A small helical binder meets a DUF302 protein

A leucine on a helix of the target, flanked by lysines and glutamates, sat in the middle of the site: a greasy spot with a charged rim. The target was a DUF302 domain-containing protein from unclassified Thermoplasmatales, possibly just one domain of it, and the binder was an 85-residue miniprotein.

The target sequence: MPDGLYYREFASPFEKVLEDVKSKLVDSGFTVFAVIDHRKAAASVGMDMFPATVIIFGNPAGGTNLMKESPTMAIDMPSRILVLGNGATKVFFNKMEYVKERHSPGEKSEIGSKFDLKVIGLLESLA

The starting binder: SLRELFREVTEITIDAARNLSKLPSPEERRAALRRLRRRADQARARLQQAQEQGGGESEEELEDYEEILELFFNIYNPLRRRFGN

Folding the sequences together gives this model.
Amino acid sequence: MPDGLYYREFASPFEKVLEDVKSKLVDSGFTVFAVIDHRKAAASVGMDMFPATVIIFGNPAGGTNLMKESPTMAIDMPSRILVLGNGATKVFFNKMEYVKERHSPGEKSEIGSKFDLKVIGLLESLA
Amino acid sequence: SLRELFREVTEITIDAARNLSKLPSPEERRAALRRLRRRADQARARLQQAQEQGGGESEEELEDYEEILELFFNIYNPLRRRFGN
């Protein structure tokens, strides 16, 4: 398992988990900026791909404060969740603590850690 | 300090969410959940004391710590349902 990823497996089918994650993020006050469907992109060039969708989401107030702490973090923001349908449906979250470590090694961020708690809590609340 | 305690609770909660399922036995997973809960309960007790007596923390800091406890339970409760018994 790569460093910096939160991970959870689901029994539900890919499409249900994807929709549940998107809905939970919006209901929790996050903005979904983009949804990147890698399978659809592969199909557009004639290639086969397992379902893999990236949700790009965030909270501008929290994101602004993190970028003020470490301006280069903007290249890695906003935050990302991957819903993966290669076998059982899996959800990965790219933790903000990990992103912060990339840009300011050894410096902890209470903002990033609290953001991670919030997102992980949302994901853990899904059935 | 209160700040250090809440930082620790945050860190161990995030770690548990990622790593609890990787512990080799149900007994080890349950023990980890009990340790996690005890630490959170300690943090809650010290927050309550600081709120009642004042301890140098700003109102914003105390509100932030209350939010962290709420977020802790949003993770802990589902983990307990999946791994607690």
């Amino acid at each position: 398992m790569p460093d910096g990823l939160y991970y959870r497996e689901f029994a539900s089918p890919f499409e249900k988990v994807l929709e549940d994650v998107k809905s939970k993020l919006v209901d929790s006050g996050f903005t979904v900026f983009a949804v990147i469907d890698h399978r659809k992109a592969a199909a557009s060039v004639g290639m086969d791909m397992f379902p893999a969708t990236v949700i790009i989401f965030g909270n501008p107030a929290g994101g602004t404060n993190l970028m003020k702490e470490s301006p280069t973090m903007a290249i890695d923001m906003p935050s990302r969740i991957l819903v993966l349908g290669n076998g059982a449906t899996k959800v990965f979250f790219n933790k903000m603590e990990y992103v912060k470590e990339r840009h300011s090694p050894g410096e902890k961020s209470e903002i990033g850690s609290k953001f991670d708690l919030k997102v992980i809590g949302l994901l853990e609340s899904l059935a | 300090s209160l700040r250090e305690l809440f930082r620790e609770v945050t860190e161990i909660t995030i770690d548990a969410a990622r790593n609890l399922s990787k512990l080799p036995s149900p007994e080890e997973r349950r023990a980890a959940l009990r340790r996690l809960r005890r630490r959170a309960d300690q943090a809650r007790a010290r927050l309550q004391q600081a709120q009642e007596q004042g301890g140098g923390e700003s109102e914003e800091e105390l509100e932030d710590y209350e939010e962290i406890l709420e977020l802790f339970f949003n993770i802990y409760n589902p983990l307990r349902r999946r791994f607690g018994n």

That leucine was the target's Leu117, and the binder laid its first and third helices against it. Every structure and contact here was computed, and every change in binding reflects a prediction model's judgment of the interface, with nothing measured. Each design was made from the running best and compared with it.

With Pro78 to Ala, predicted binding improved. Both residues lay against the target's Glu124 from the binder's third helix, but proline lacks a backbone amide hydrogen and tends to bend a helix. Alanine may have let it sit more evenly: the binder's Ile68 now reached the target's Lys114, and Phe72 reached Leu117, although Ile75 let go of Ile120. This became the running best.

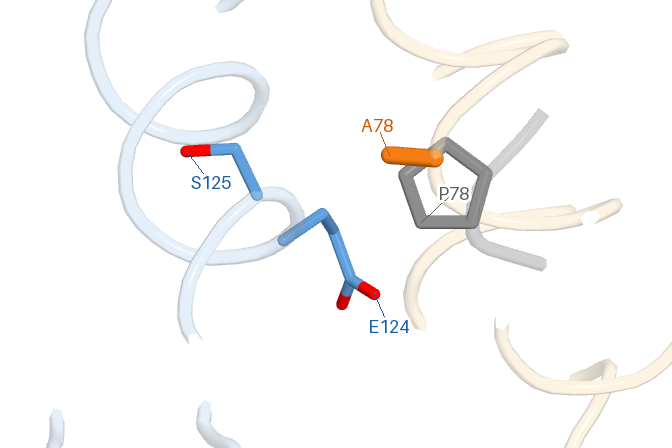
Pro78 to Ala beside the target's Glu124 and Ser125, with the old side chain gray, the new one orange and target residues blue. In every panel, a dashed line is a polar contact in that particular model; a bond that most other predictions lack is treated as absent in the text.

The short version for Ile14 to His with Leu79 to Ile: likely much worse binding. In the first helix, histidine kept isoleucine's contacts with the target's Leu117 and Ile120 and added Asp116, but put a polar ring on a greasy patch. In the third, the new isoleucine only grazed the target's Glu124, where leucine had rested. The binder's Arg7 also lost its salt bridge to the target's Glu110. Either edit could have been responsible, and neither was kept.

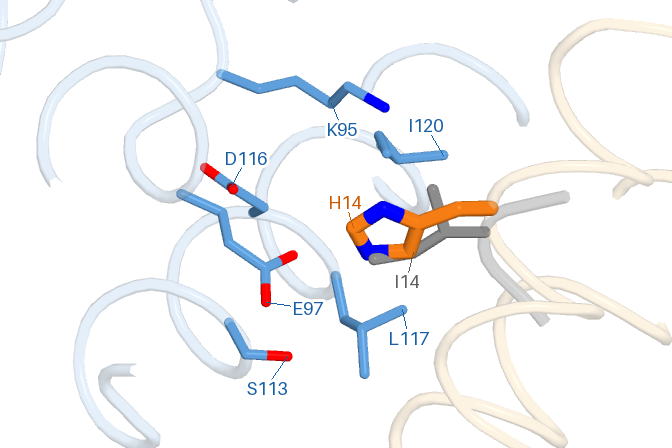
Ile14 to His, with target residues including Asp116, Leu117 and Ile120.

Applied together, Glu11 to Leu and Arg82 to Lys were predicted to be detrimental to binding. Leucine gave up the first helix's salt bridge to the target's Lys108 and found nothing in exchange. Lysine kept the bridge to the target's Glu124 and added a hydrogen bond to its backbone, but no longer lay against the target's Arg8, whose like charge remained close. Either loss might explain the result, and the pair was dropped.

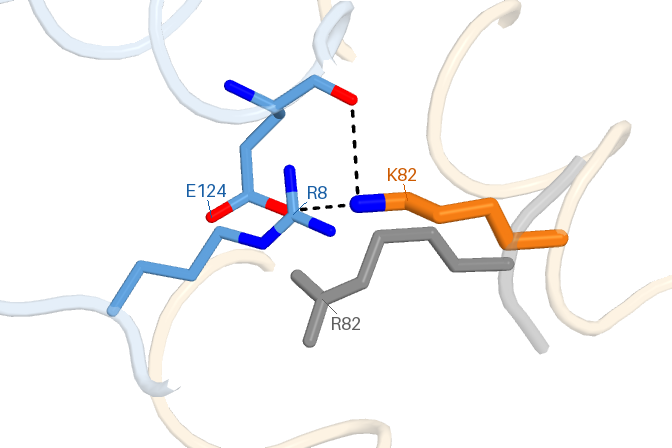
Arg82 to Lys near the target's Arg8 and Glu124.

When we introduced Asp64 to Leu and Arg81 to Gln, what we saw was tighter predicted binding. Aspartate had formed a salt bridge with the target's Lys114, whereas leucine nestled against both Lys114 and Glu110. Such charged residues have hydrocarbon stems, and covering those may have been worth more than an exposed ion pair. Position 81 had no lasting target contact either way, though a contribution from it could not be excluded. Both edits entered the running best, even though the binder's Arg3 and Glu11 lost their salt bridges.

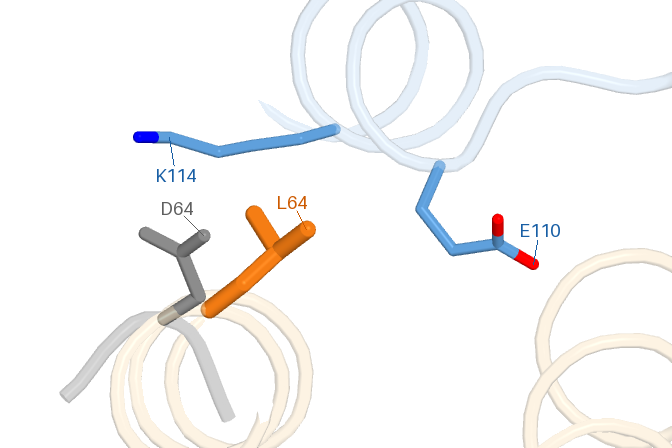
Asp64 to Leu beside the target's Glu110 and Lys114.

Consider Arg18 to Gln with Leu71 to Glu. Relative to the running best, predicted affinity was raised. Arginine, in the first helix, had sat near the like charge of the target's Lys95. Neutral glutamine removed that repulsion, settled against the target's Tyr6 and Tyr7, and hydrogen-bonded to the backbone of Tyr7. Glutamate at 71 gave up leucine's contact with the target's Lys114 but stayed against Leu117 and Lys118, where its charge plausibly suited the lysine. The credit could not be divided, and both were carried forward.

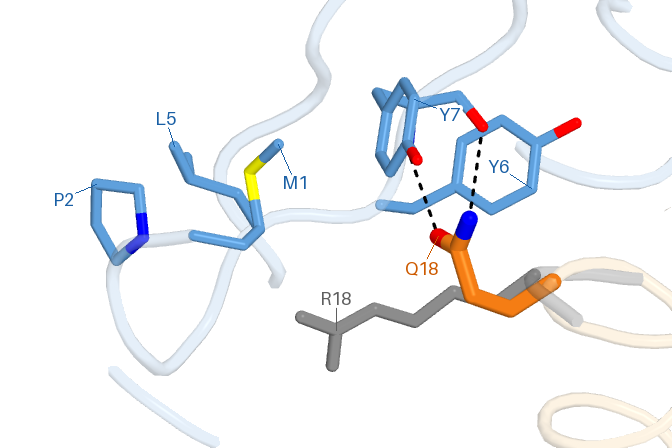
Arg18 to Gln near the target's Leu5, Tyr6 and Tyr7.

With Gln18 to Asp and Leu79 to Ala, predicted binding worsened sharply. The model could no longer place the binder with confidence, so there were no new contacts to read. Aspartate is shorter than glutamine and cannot ordinarily donate a side-chain hydrogen bond, which may have mattered at the target's Tyr7; alanine offers less surface than leucine to the target's Glu124. Both were discarded.

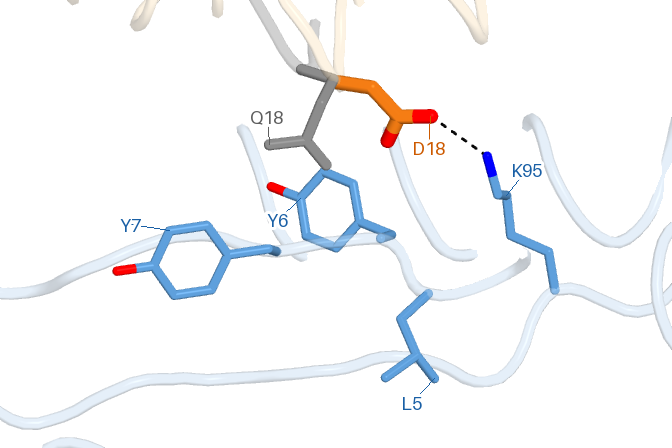
Gln18 to Asp, with the target's Tyr6, Tyr7 and Lys95.

The short version for Thr13 to Met: likely no change. Threonine had leaned on the target's Leu117 from the first helix, while the longer methionine merely brushed it. Elsewhere the binder gained a contact with Ser125 and lost others with Tyr6, Ile120 and Gly121. The extra hydrophobic length apparently bought nothing, and threonine stayed.

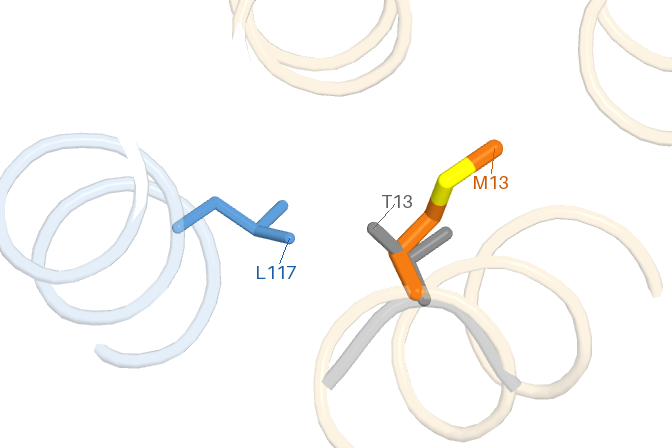
Thr13 to Met beside the target's Leu117.

Applied to this binder, Gln42 to Glu with Glu71 to Gln was predicted to be detrimental. Position 42, in the second helix, stayed clear of the target, and glutamine at 71 touched the target's Leu117 and Lys118 just as glutamate had. Charge had moved within the binder, but the contacts did not explain the decline. The running best stood.

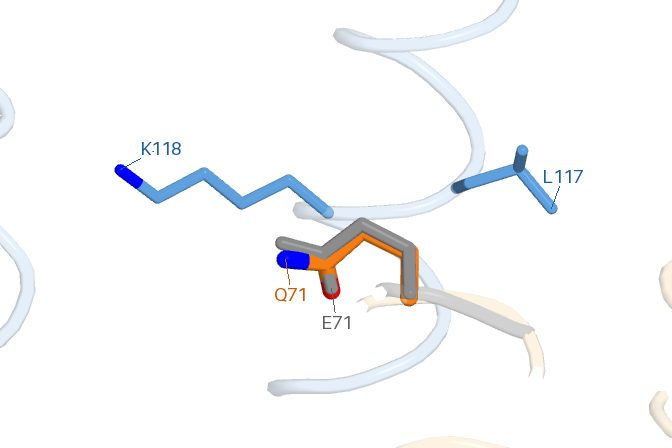
Glu71 to Gln beside the target's Leu117 and Lys118.

When we introduced Ala17 to Gln and Ile75 to Ala, the model showed much looser binding. Isoleucine had covered the target's Leu117, Ile120 and Gly121, and alanine held none of them. Glutamine at 17 touched the target's Ile120 where alanine had touched Glu124, and the binder's neighboring Gln18 lost its hydrogen bond to the target's Tyr7. A hollow in the hydrophobic center was a plausible cause, though crowding at 17 could have contributed. Neither edit was kept.

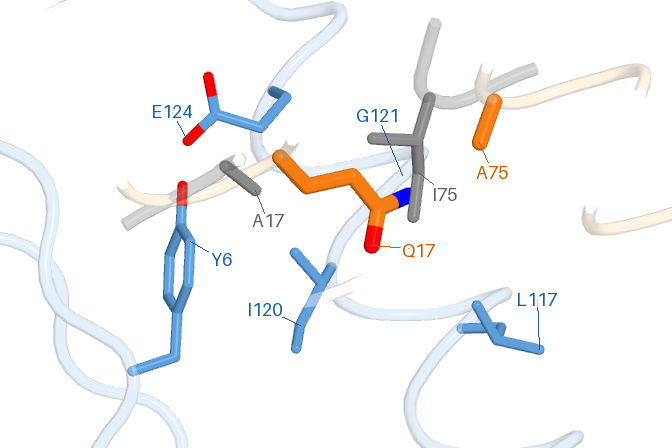
Ala17 to Gln and Ile75 to Ala, with target residues including Leu117, Ile120, Gly121 and Glu124.

Consider the binder's Phe6 to Met with Gln81 to Ala. Here the predicted affinity was lowered. Neither position held a lasting contact with the target, before or after, so the interface offered no explanation. Phenylalanine may have helped to brace the binder's own helices, but that was only a guess. Both edits were dropped.

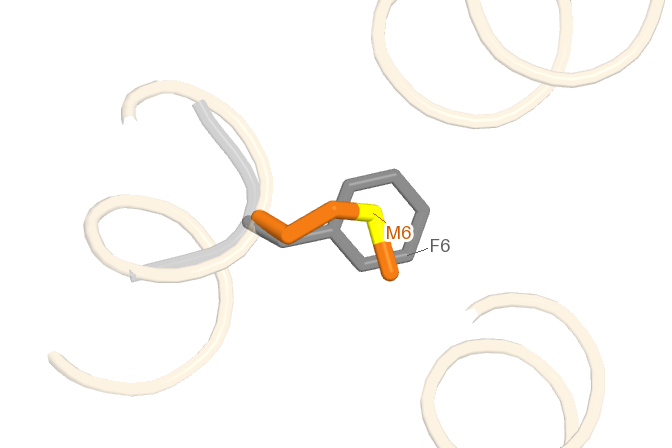
Phe6 to Met in the binder, with no target residue near enough to be drawn.

With Ile14 to Tyr and Ile68 to Leu, predicted binding worsened. Tyrosine kept the target's Leu117 and Ile120, reached Lys95, and hydrogen-bonded to Glu97 and Asp116. Leucine kept the target's Glu110 and Lys114 and added Ser113. Yet the binder's Thr10 and Ala17 lost their contacts, and its Glu11 came near the like charge of the target's Glu97. As with histidine, a polar ring at 14 may have fitted poorly despite touching more, though neither ring was tested alone. Both isoleucines stayed.

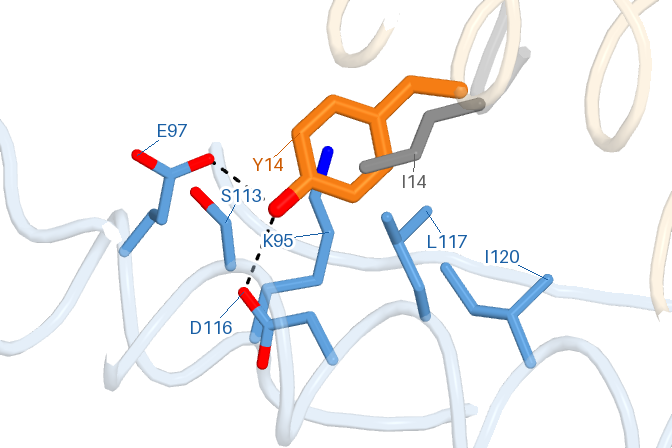
Ile14 to Tyr among the target's Lys95, Glu97, Asp116, Leu117 and Ile120.

The short version for Leu64 to Lys: likely far worse binding. Leucine had rested on the target's Glu110 and Lys114, while lysine hardly reached Lys114 and formed no bridge to Glu110. The binder's Arg7 lost its salt bridge, and its Ile14 slipped off the target's Leu117. This lone edit suggested that a positive charge was a poor substitute for hydrophobic cover beside the target's lysine. Leucine was retained.

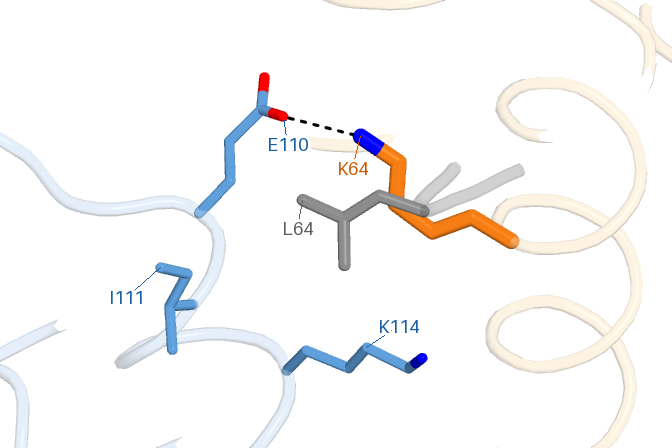
Leu64 to Lys near the target's Glu110, Ile111 and Lys114.

Applied together, Arg3 to Lys and Ile68 to Ala were predicted to be highly detrimental to binding. Lysine made a salt bridge with the target's Glu110, which arginine had only skimmed. Alanine, however, abandoned isoleucine's contacts with the target's Glu110 and Lys114 and just grazed Leu117. Farther along, the binder's Ile75 came off Leu117 and its Gln18 lost the bond to the target's Tyr7. Lost bulk at 68 seemed the likelier cause, and the pair was set aside.

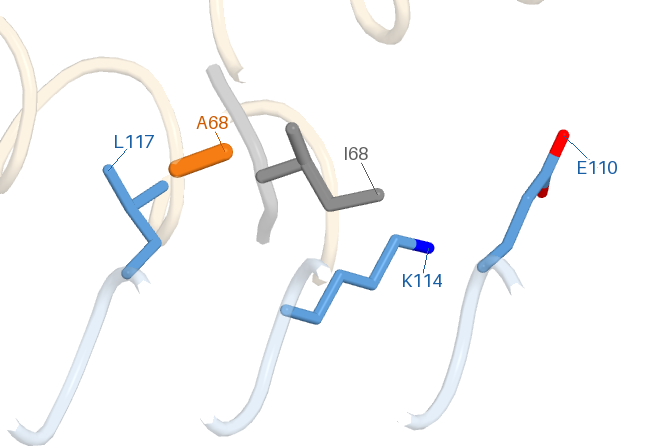
Ile68 to Ala, with the target's Glu110, Lys114 and Leu117.

When we introduced Ala16 to Val and Glu71 to Gln, predicted binding stayed about steady. Position 16 made no lasting target contact with either side chain, although the binder's adjacent Ala17 traded the target's Glu124 for Tyr6. Glutamine at 71 again kept the target's Leu117 and Lys118. The charge at 71 therefore looked dispensable, and the earlier decline may have involved Glu42, unless valine was compensating here. The running best was unchanged.

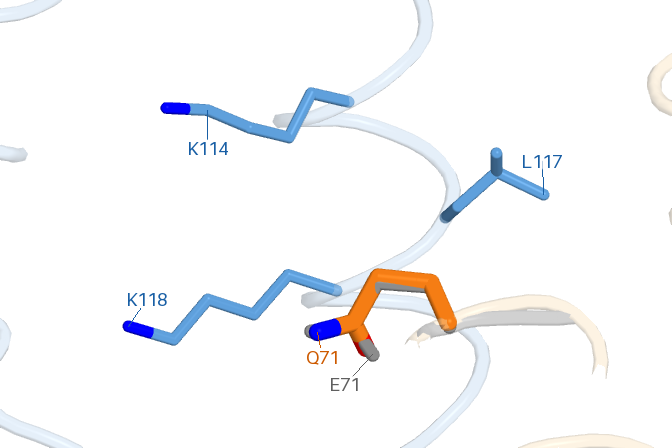
Glu71 to Gln, with the target's Lys114, Leu117 and Lys118.

Consider Ile75 to Phe with Ala78 to Ser. Against the running best, predicted affinity fell steeply. Phenylalanine touched the target's Leu117, Ile120 and Gly121, as isoleucine had, and serine added Ser125 to alanine's contact with Glu124. Meanwhile the binder's Gln18 left the target's Tyr6, and its Glu67 no longer lay against Lys114. The ring may have been too bulky, or serine may have weakened the helix; the contacts did not settle it. Neither was kept.

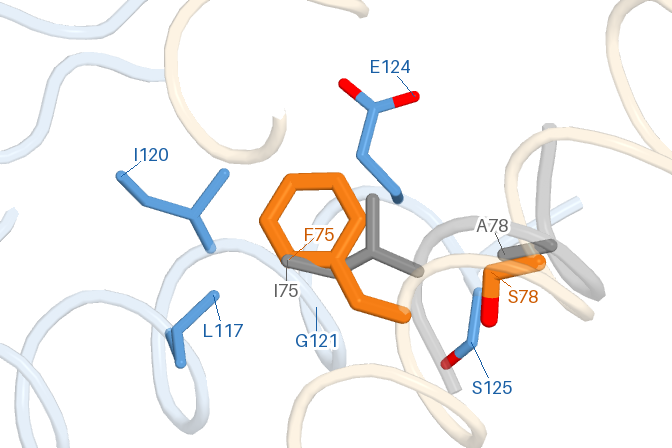
Ile75 to Phe and Ala78 to Ser, facing the target's Leu117, Ile120, Gly121, Glu124 and Ser125.

With the binder's Arg7 to Gly and Arg82 to Trp, predicted binding worsened greatly. Glycine, a poor helix former, surrendered both the contact with the target's Lys108 and the salt bridge to Glu110. Tryptophan reached the target's Ala127 and hydrogen-bonded to the backbone of Glu124, but gave up the salt bridge there and the contact with Arg8. Both ends of the interface had lost an ion pair, which probably mattered, and both edits were discarded.

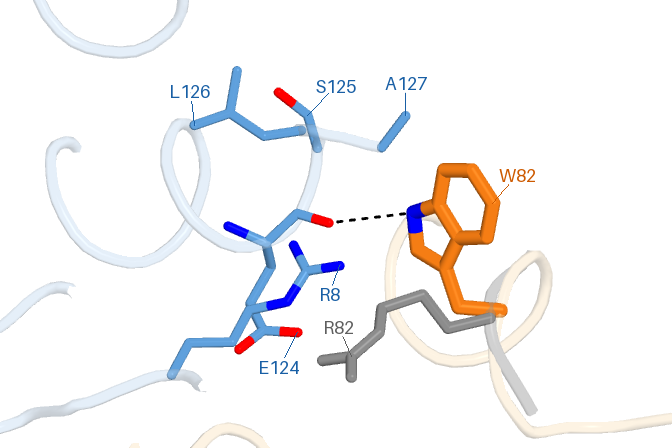
Arg82 to Trp near the target's Arg8, Glu124 and Ala127.

The best design overall thus carried Pro78 to Ala, Asp64 to Leu, Arg81 to Gln, Arg18 to Gln and Leu71 to Glu. Its predicted binding was far better than the start's, with a confidently modelled interface.

The final binder: SLRELFREVTEITIDAAQNLSKLPSPEERRAALRRLRRRADQARARLQQAQEQGGGESEEELELYEEILEEFFNIYNALRQRFGN

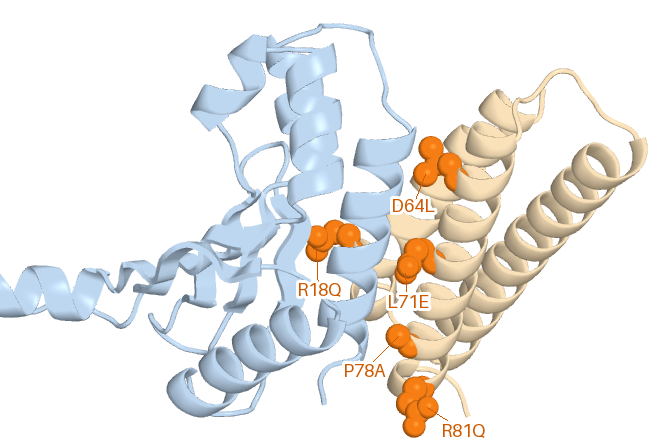
The final complex, with the target pale blue, the binder pale orange and the side chains that differ from the start as orange spheres.

What did this target want? With the caution that most edits came in pairs, the predictions favored aliphatic side chains at the center: the binder's Ile14 and Ile75 over the target's Leu117 and Ile120, supported by Thr10, Thr13 and Phe72. They favored more hydrophobic cover, from Leu64 and Ile68, over the stems of the target's Glu110 and Lys114, and a helix-friendly Ala78 with Leu79 against Glu124.

Around the rim, they favored a neutral Gln18 able to hydrogen-bond to the target's Tyr7, and binder Arg7, Glu67 and Arg82 paired with the target's Glu110, Lys114 and Glu124, respectively. Position 71 appeared to accept glutamate or glutamine. They argued against lysine at 64 and proline at 78, and less directly against rings at 14 or 75, alanine at 68 or 75, aspartate at 18, and giving up the arginines at 7 and 82.